Client: The target is a secretion system C-terminal sorting domain-containing protein from Bacteroidota.

Target sequence: MKKYLLTIFVIFSSLVLFAQQNHYSSDSLAIKLQSMQELKVYPNPVTEYFYFDYSTTFIKNAKLQVYNTLGKVVITKELTDRQGTEKVLVSDLEKGLYFCSLVVDDTRVITKKILINR

Starting minibinder: SIDAIVDSMIEEVKDASTAELQLYLAVFAALKDRMSDEEFERFVERFREEGRRRLSPNRLDYMMRLIELVQQ

Computed backbone of the complex, before any changes:
Amino acid sequence: MKKYLLTIFVIFSSLVLFAQQNHYSSDSLAIKLQSMQELKVYPNPVTEYFYFDYSTTFIKNAKLQVYNTLGKVVITKELTDRQGTEKVLVSDLEKGLYFCSLVVDDTRVITKKILINR
Amino acid sequence: SIDAIVDSMIEEVKDASTAELQLYLAVFAALKDRMSDEEFERFVERFREEGRRRLSPNRLDYMMRLIELVQQ
Repeated sequence: MKKYLLTIFVIFSSLVLFAQQNHYSSDSLAIKLQSMQELKVYPNPVTEYFYFDYSTTFIKNAKLQVYNTLGKVVITKELTDRQGTEKVLVSDLEKGLYFCSLVVDDTRVITKKILINR
Repeated sequence: SIDAIVDSMIEEVKDASTAELQLYLAVFAALKDRMSDEEFERFVERFREEGRRRLSPNRLDYMMRLIELVQQ
């Protein structure tokens, strides 16, 4: 009980102070949180394969998903590192528009459009 | 006290969801605002020490990343 009261008090006081200061604090925190995840996909258009550069912080898992315009996931790649560059072969996929998402703890946090053009 | 705050936070965050952990960015910002720089650095050191013993490595890393964002 006493431990929760101290933590709740600190959180409540912080939120009140942020709300009163300049109206920018919630946007500033949101921008900071977005910086915890990064995804770059290249080349685009893609012919046979693409690379992705990523940076992520996850608790349970991280993965890359490629899905078509109907929402069907056609490629899933598990990510065990916090950052890196990996190659994805798309030679078995039909040409067209796809989406590539970084999925962190079961949530799609960044999505990029990719065009497979062959 | 710093140790009491650390102990309480560790108990709250060890089973928290990712969405719940993100709220701690505001908590760390508030603590930083209410402590001297020296006190906040001691808090961070104590939190890391206790987190190594009581939190999963991924969860500790997540919390330390939030602290880094507050220190920028």

Consultant: All structures and binding changes here are computed predictions, with no measurement to confirm them.

Client: True or false: changing the binder's Asp61 to Tyr weakens binding.

Consultant: False, binding is predicted to strengthen. Asp61, in the binder's fourth helix, forms a salt bridge with target Arg82. Tyrosine gives that up but rests against both Arg82 and Thr57 in the target's loops. A broad ring seems to offer more here than a charge pair. This mutant becomes the baseline.

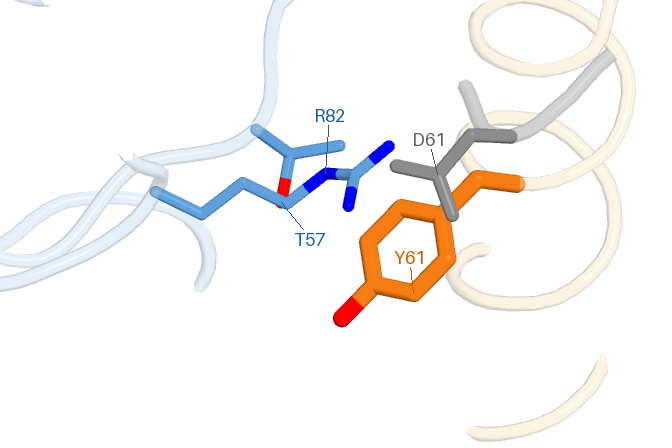
Binder Asp61 to Tyr beside target Thr57 and Arg82, with the old side chain gray, the new one orange and target residues blue. Each close-up shows one of several predicted models, with close polar atoms joined by dashes; some don't hold up in repeat predictions, and the text doesn't count them.

Client: Would Leu21 to Met likely compromise the binder's hold?

Consultant: Unlikely; the predicted hold tightens. Both side chains reach from the binder's second helix to target Ile59, and binder Arg65 now also meets target Thr57. Flexible, unbranched methionine may fit the isoleucine more comfortably. Met21 joins the baseline.

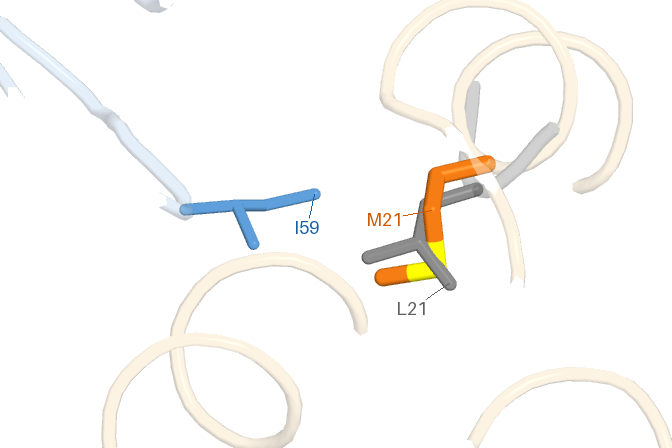
Binder Leu21 to Met beside target Ile59.

Client: With Glu11 to Trp, does the binder become less sticky?

Consultant: Yes, far less sticky, by prediction. Glu11, in the binder's first helix, lies against target Tyr4. With tryptophan, no reliable bound arrangement emerges. The bulky ring may be hard to accommodate in this pose, but that is a guess. The baseline keeps Glu11.

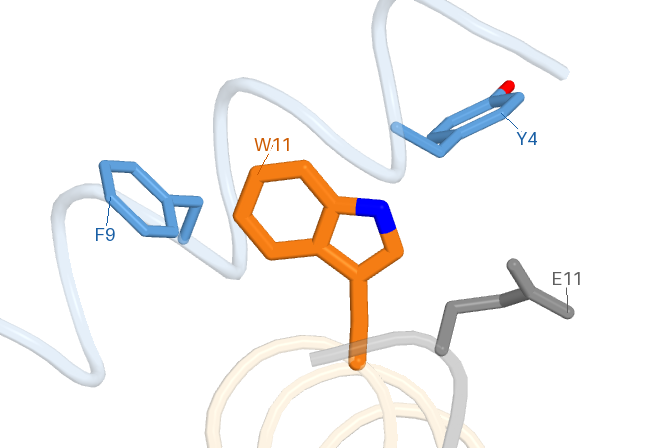
Binder Glu11 to Trp with target Tyr4 and Phe9.

Client: Might Ser8 to Gly be expected to bind more poorly?

Consultant: No; predicted binding is similar. Ser8, in the binder's first helix, has no lasting target contact, and glycine only grazes target Tyr4 and Thr7. There appears to be little to win or lose, and the baseline is unchanged.

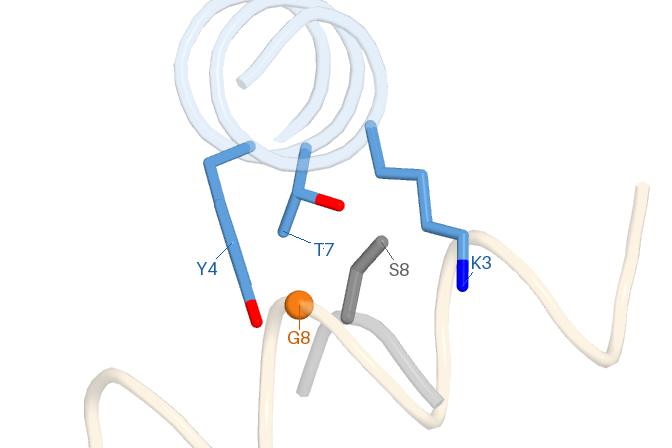
Binder Ser8 to Gly with target Lys3, Tyr4 and Thr7.

Client: Can I order Glu11 to Tyr, Ala29 to Ser, Pro57 to Phe and Asn58 to Glu together without losing binding?

Consultant: No, predicted binding drops sharply, and the mutant has no convincing placement. In the baseline, binder Glu11 touches target Tyr4, binder Ala29 has no steady partner, and binder Pro57 brushes target Arg82. Binder Asn58 hydrogen-bonds to target Arg82 and the backbone of target Ile59, making its loss a suspect, though this mutant cannot assign blame. None is kept.

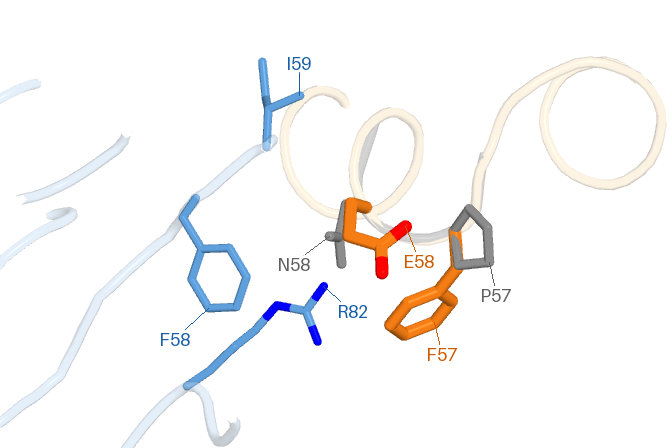
Binder Asn58 to Glu and Pro57 to Phe, overlaid on the baseline pose, with target Phe58, Ile59 and Arg82.

Client: How's binding affected by combining Met21 to Leu, Ala26 to Val, Leu60 to Phe and Tyr61 to Asp?

Consultant: Negatively, in the prediction. Binder Leu21 still meets target Ile59, position 26 trades target Leu15 for Phe18, and position 60 stays out of steady contact. Binder Asp61 regains the salt bridge to target Arg82 but loses target Thr57, while binder Asn58 loses its bond to Arg82. Undoing both earlier gains plausibly explains the drop, though the edits aren't separated. The baseline stands.

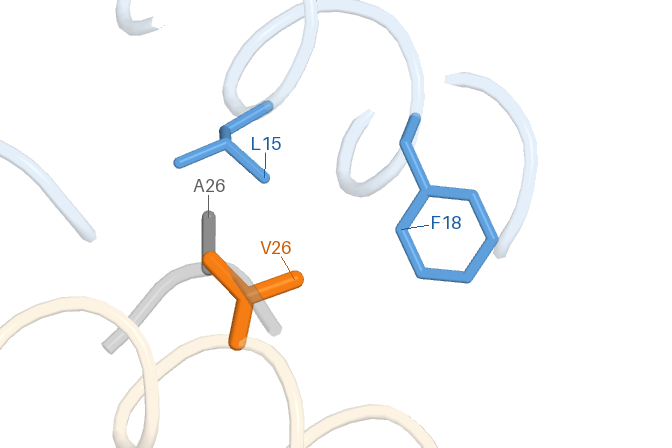
Binder Ala26 to Val with target Leu15 and Phe18.

Client: True or false: Ser8 to Gly, Glu12 to Lys, Ala26 to Val and Asp33 to Glu together make a weaker binder.

Consultant: False, it is predicted to be stronger. Binder Val26 keeps alanine's contact with target Leu15 and adds target Leu29, a natural partner for a larger nonpolar group. Binder positions 8, 12 and 33 have no steady contacts, so the old Glu12's faint touch on target Tyr4 and Thr7 is gone.

The binder also repositions, bringing its Leu25 against target Lys32 and its Tyr62 against target Phe58. Valine may help, but it was also in the previous, poorer mutant, and no single edit can take credit. All four enter the baseline.

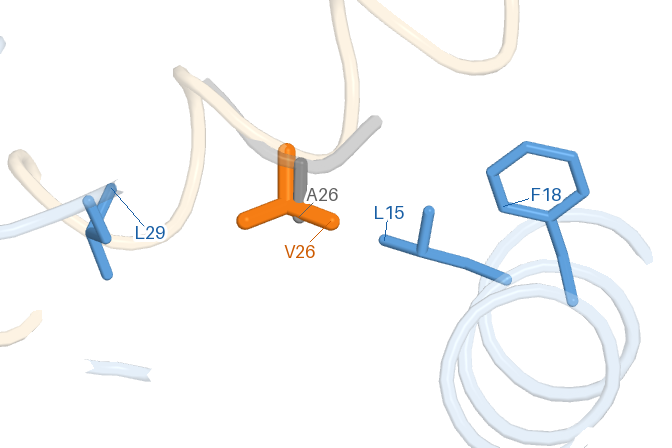
Binder Ala26 to Val with target Leu15, Phe18 and Leu29.

Client: On this baseline, would Glu11 to Trp likely compromise the hold?

Consultant: Unlikely; the predicted hold stays about the same. Neither glutamate nor tryptophan now has a steady target contact. This edit was very costly when binder Glu11 touched target Tyr4, so its effect seems to depend on the pose and surrounding sequence. The baseline stays as it is.

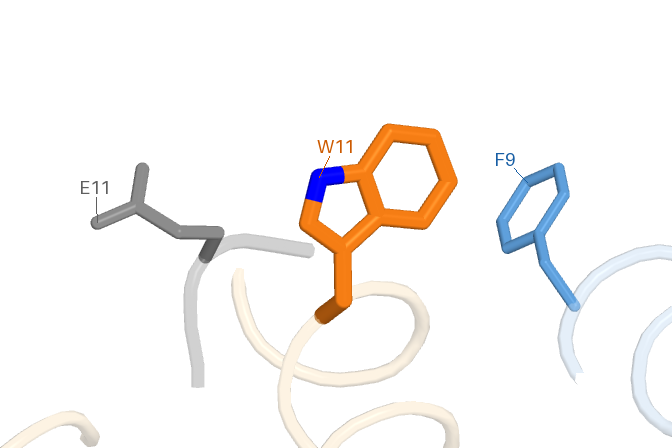
Binder Glu11 to Trp with target Phe9.

Client: Does Thr18 to Tyr make the binder less sticky?

Consultant: Yes, predicted stickiness falls steeply. Thr18, in the binder's second helix, hydrogen-bonds to Asp105 in a target loop. The mutant finds no dependable binding position. Tyrosine also has a hydroxyl, but carries it much farther out on a bulky ring, probably beyond where the aspartate can use it. Thr18 stays.

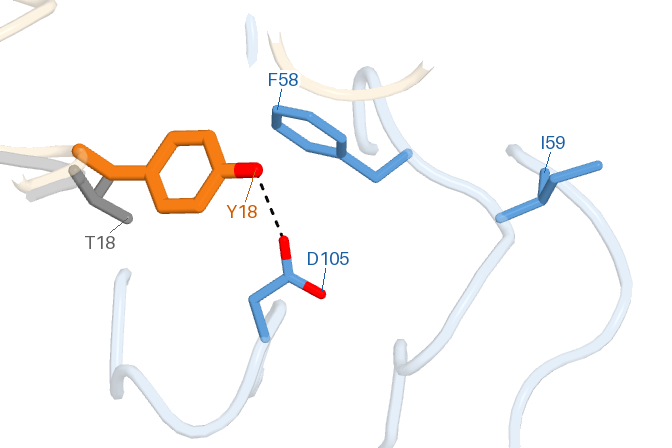
Binder Thr18 to Tyr with target Phe58, Ile59 and Asp105.

Client: Might Asn58 to Glu, on its own, bind more poorly?

Consultant: Yes, much poorer binding is expected, with no trustworthy complex. Binder Asn58 nestles against target Phe58 and Ile59, hydrogen-bonding to the Ile59 backbone and to target Arg82. Glutamate might seem a good partner for arginine, but it is longer and lacks the amide's hydrogen-bond donor, which may spoil this close fit. The edit could alone account for the earlier drop in the combination containing it. Asn58 stays.

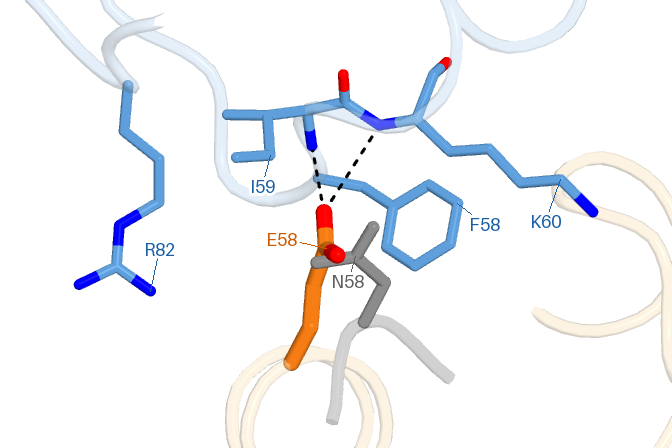
Binder Asn58 to Glu with target Phe58, Ile59, Lys60 and Arg82.

Client: Can I order Tyr61 to Lys without worrying about losing binding?

Consultant: No, a large loss is predicted. Binder Tyr61 covers target Thr57 and Arg82, whereas the lysine mutant cannot be placed with confidence. Lysine removes the flat ring and would bring a positive charge near arginine, both plausible costs. Tyr61 remains.

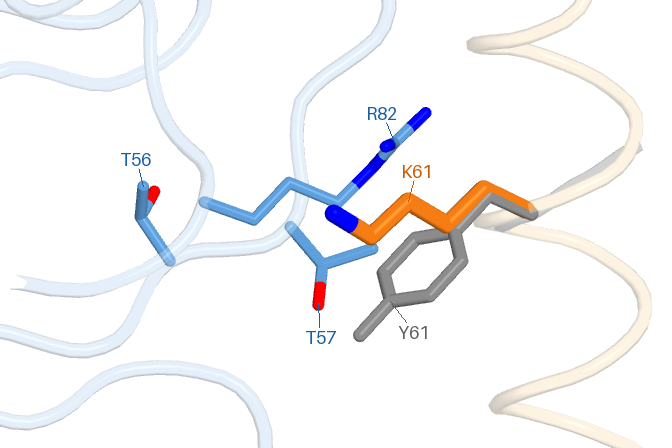
Binder Tyr61 to Lys, overlaid on the baseline pose, with target Thr56, Thr57 and Arg82.

Client: How's binding affected by Tyr62 to His?

Consultant: Very negatively, as modelled. Tyr62, in the binder's fourth helix, spans target Met36, Thr57, Phe58 and Ile59. Histidine keeps Phe58 and hydrogen-bonds to Thr57, but loses Met36 and Ile59. Binder Leu23 picks up target Val16, which doesn't compensate. The smaller, more polar ring apparently cannot fill this largely hydrophobic site between the target's helix and loop. Tyr62 stays.

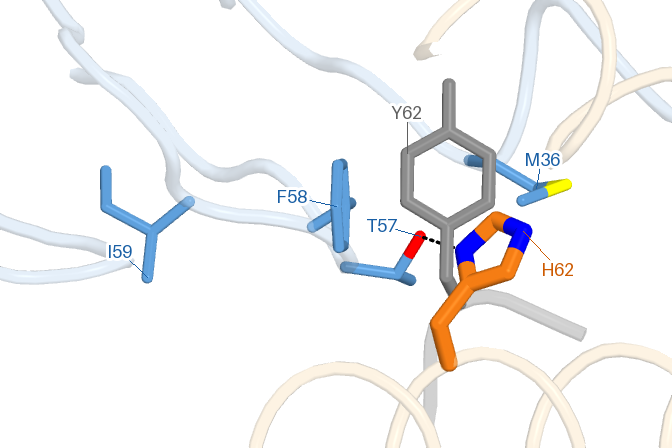
Binder Tyr62 to His with target Met36, Thr57, Phe58 and Ile59.

Client: True or false: Ile5 to Met, Asp7 to Glu, Glu11 to Trp and Arg65 to Lys together weaken binding.

Consultant: False, the prediction is stronger binding. Lys65, in the binder's fourth helix, leans on target Thr57 as arginine did. Binder Met5, Glu7 and Trp11 have no steady target partners, and the old Ile5's slight touch on target Ile8 disappears. The contacts don't explain the gain, and Trp11 alone made little difference. All four are carried into the baseline.

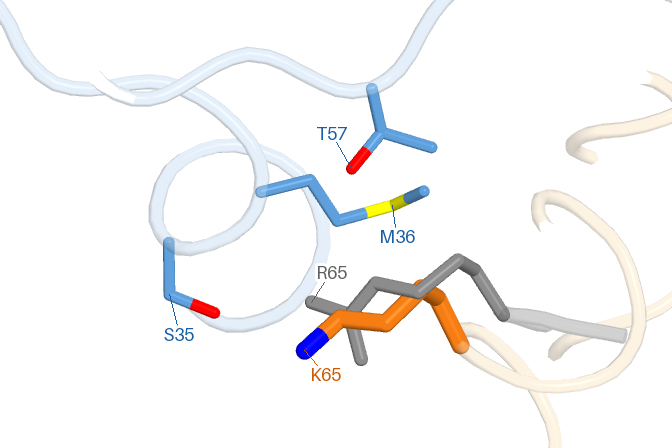
Binder Arg65 to Lys with target Ser35, Met36 and Thr57.

Client: Would Tyr61 to Asp, by itself, likely compromise the hold?

Consultant: Yes, the predicted hold weakens greatly. Aspartate restores the salt bridge with target Arg82 but gives up the ring's contact with Arg82 and target Thr57. The binder shifts, with its Thr18 meeting target Ile59 and its Val26 meeting target Leu29, yet these don't make up the loss. Again, covering this patch seems more valuable than pairing its charge. Tyr61 is retained.

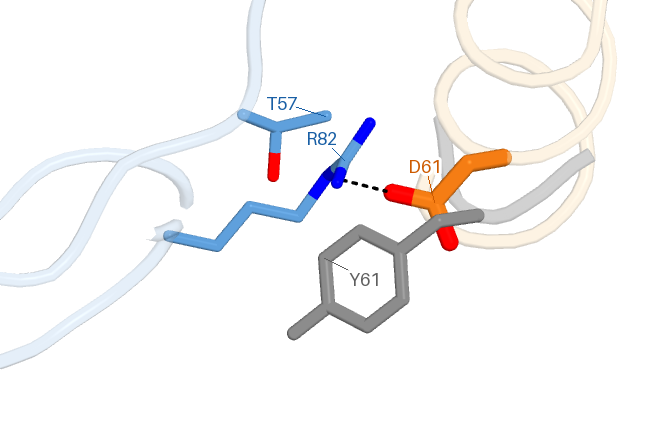
Binder Tyr61 to Asp with target Thr57 and Arg82.

Client: With Gln22 to Lys, does the binder become less sticky?

Consultant: Yes, much less, according to the prediction. Both side chains extend from the binder's second helix to target Leu33, so the contacts don't account for the drop. A full charge may be less welcome than a neutral amide beside leucine, especially with target Lys32 next along the chain. Gln22 stays.

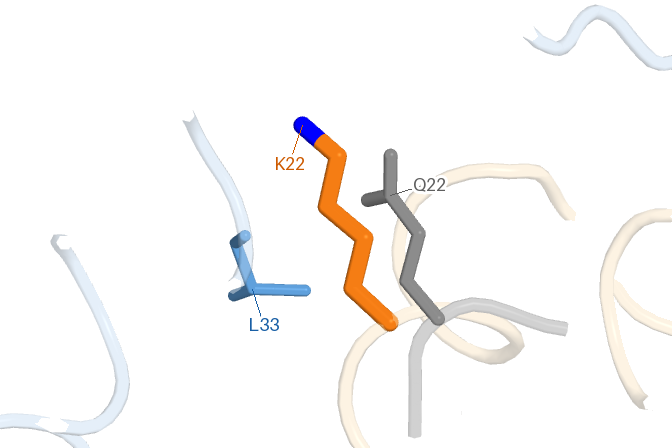
Binder Gln22 to Lys beside target Leu33.

Client: Might Leu25 to Phe be expected to bind more poorly?

Consultant: Yes, poorer binding is expected. Leu25, in the binder's second helix, fits against target Leu29 and Leu33. Phenylalanine keeps Leu29 and reaches target Tyr24 and Lys32, but loses Leu33. The binder moves, and its Ala4 and Lys12 meet target Ile8 and Phe9 respectively. Meanwhile binder Leu69 loses its contact and backbone hydrogen bond with target Lys32. The larger ring seems to displace a good fit, so Leu25 remains.

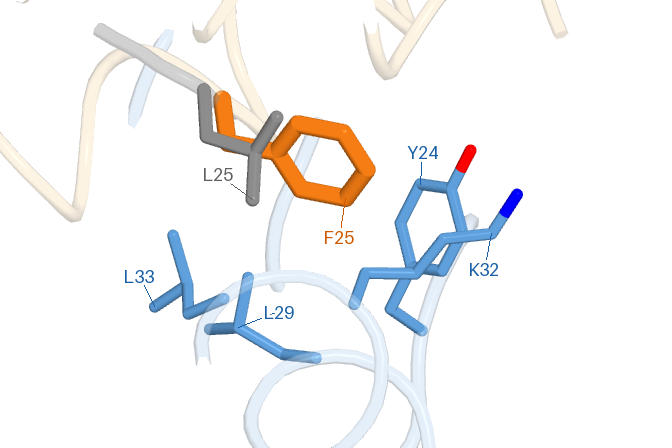
Binder Leu25 to Phe with target Tyr24, Leu29, Lys32 and Leu33.

Client: Can I order Leu66 to Phe without losing binding?

Consultant: No, predicted binding falls a long way. Leu66, in the binder's fourth helix, sits against target Met36, and the mutant yields no credible bound pose. Binder Tyr62 and Leu69 share that methionine, so there may be no room for a rigid ring. Leu66 stays.

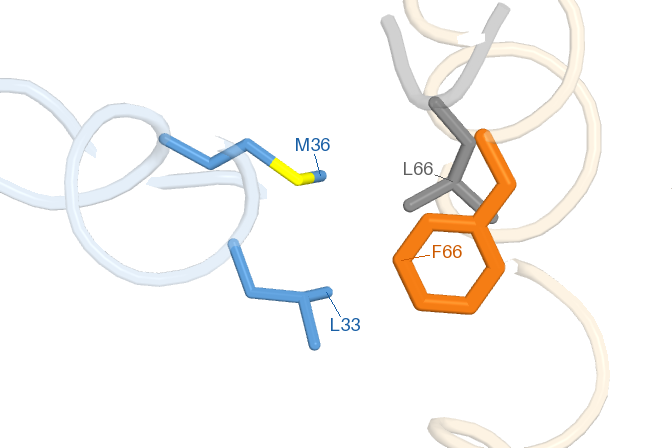
Binder Leu66 to Phe with target Leu33 and Met36.

Client: How's binding affected by Arg34 to Glu?

Consultant: Very negatively, by prediction, and the mutant's placement is uncertain. Arg34, in the binder's second helix, has no steady target contact, so no lost interface interaction explains this. Reversing its charge could disturb the binder's own fold or its overall electrostatics. The baseline keeps Arg34.

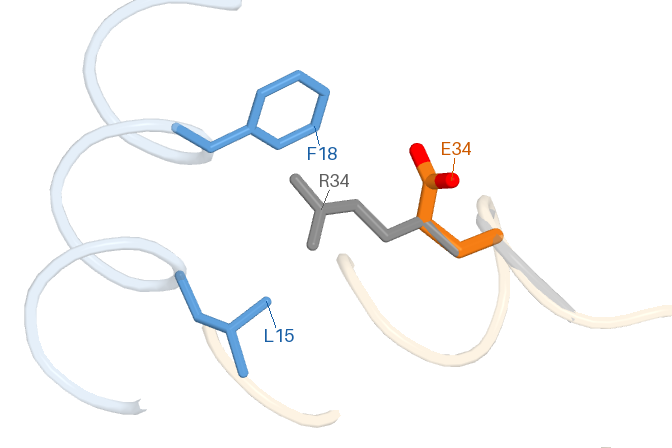
Binder Arg34 to Glu, overlaid on the baseline pose, with target Leu15 and Phe18.

Client: True or false: Arg34 to Phe, Asn58 to Asp, Tyr61 to Leu and Leu66 to Phe together weaken binding.

Consultant: True, predicted binding is far weaker, with no reliable pose. Binder Arg34 has no steady partner, but the other edits replace the amide bonded to target Ile59 and Arg82, the ring over target Thr57 and Arg82, and the leucine against target Met36. Leu66 to Phe was very costly alone, so this says little about the other three. None is kept.

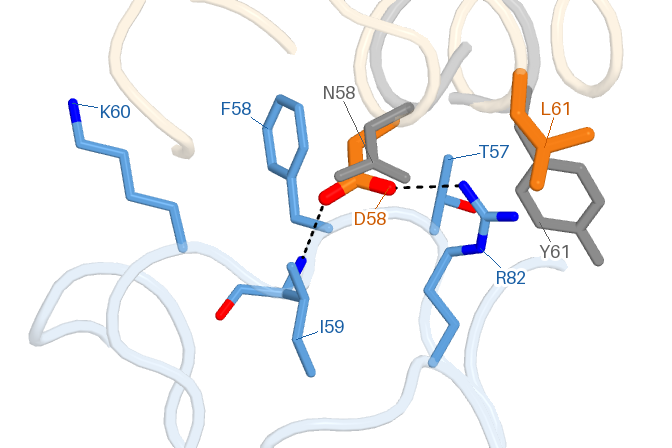
Binder Asn58 to Asp and Tyr61 to Leu with target Thr57, Phe58, Ile59, Lys60 and Arg82.

Client: Which design comes out best overall?

Consultant: The current baseline, which is predicted to bind far better than the start and has a confidently modelled interface. It carries Tyr61 and Met21 from single edits, Gly8, Lys12, Val26 and Glu33 from one combination, and Met5, Glu7, Trp11 and Lys65 from another.

Final sequence: SIDAMVEGMIWKVKDASTAEMQLYLVVFAALKERMSDEEFERFVERFREEGRRRLSPNRLYYMMKLIELVQQ

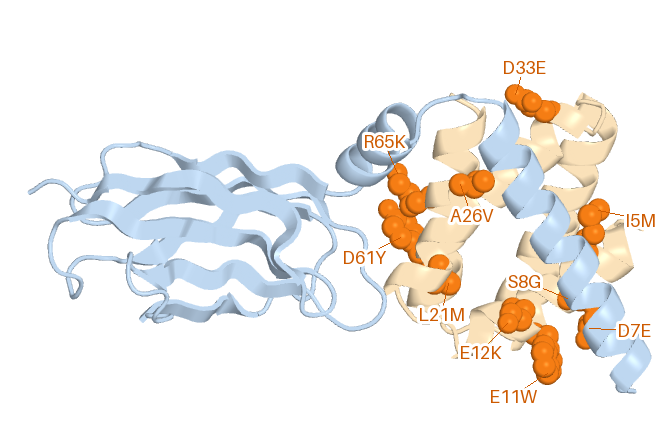
The final complex, with the target pale blue, the binder pale orange and side chains that differ from the start as orange spheres.

Client: What does this target want from a binder?

Consultant: The predictions favor an interface carried by the binder's second and fourth helices. At the target's loops, they favor compact, neutral hydrogen-bonding groups: binder Thr18 for target Asp105, and binder Asn58 for target Arg82 and the Ile59 backbone. They also favor large aromatic rings, with binder Tyr61 over target Thr57 and Arg82, and binder Tyr62 spanning target Met36, Thr57, Phe58 and Ile59. Binder Met21 and Arg59 add contact with target Ile59, and binder Lys65 with target Thr57.

Along the target's helical surface, they favor moderately sized, uncharged side chains: binder Gln22 at target Leu33, Leu25 at target Leu29 and Leu33, Leu66 at target Met36, and Leu69 at target Lys32 and Met36. In the final model, binder Tyr24 and Val27 also meet target Phe12, and binder Val26 meets target Ala19, though their individual value is untested.

The predictions argue against aromatic bulk at binder positions 18, 25 and 66, lysine at 22, glutamate at 58, a charged side chain at 61 and histidine at 62. They also disfavor reversing the charge of binder Arg34, even though it makes no steady contact with the target.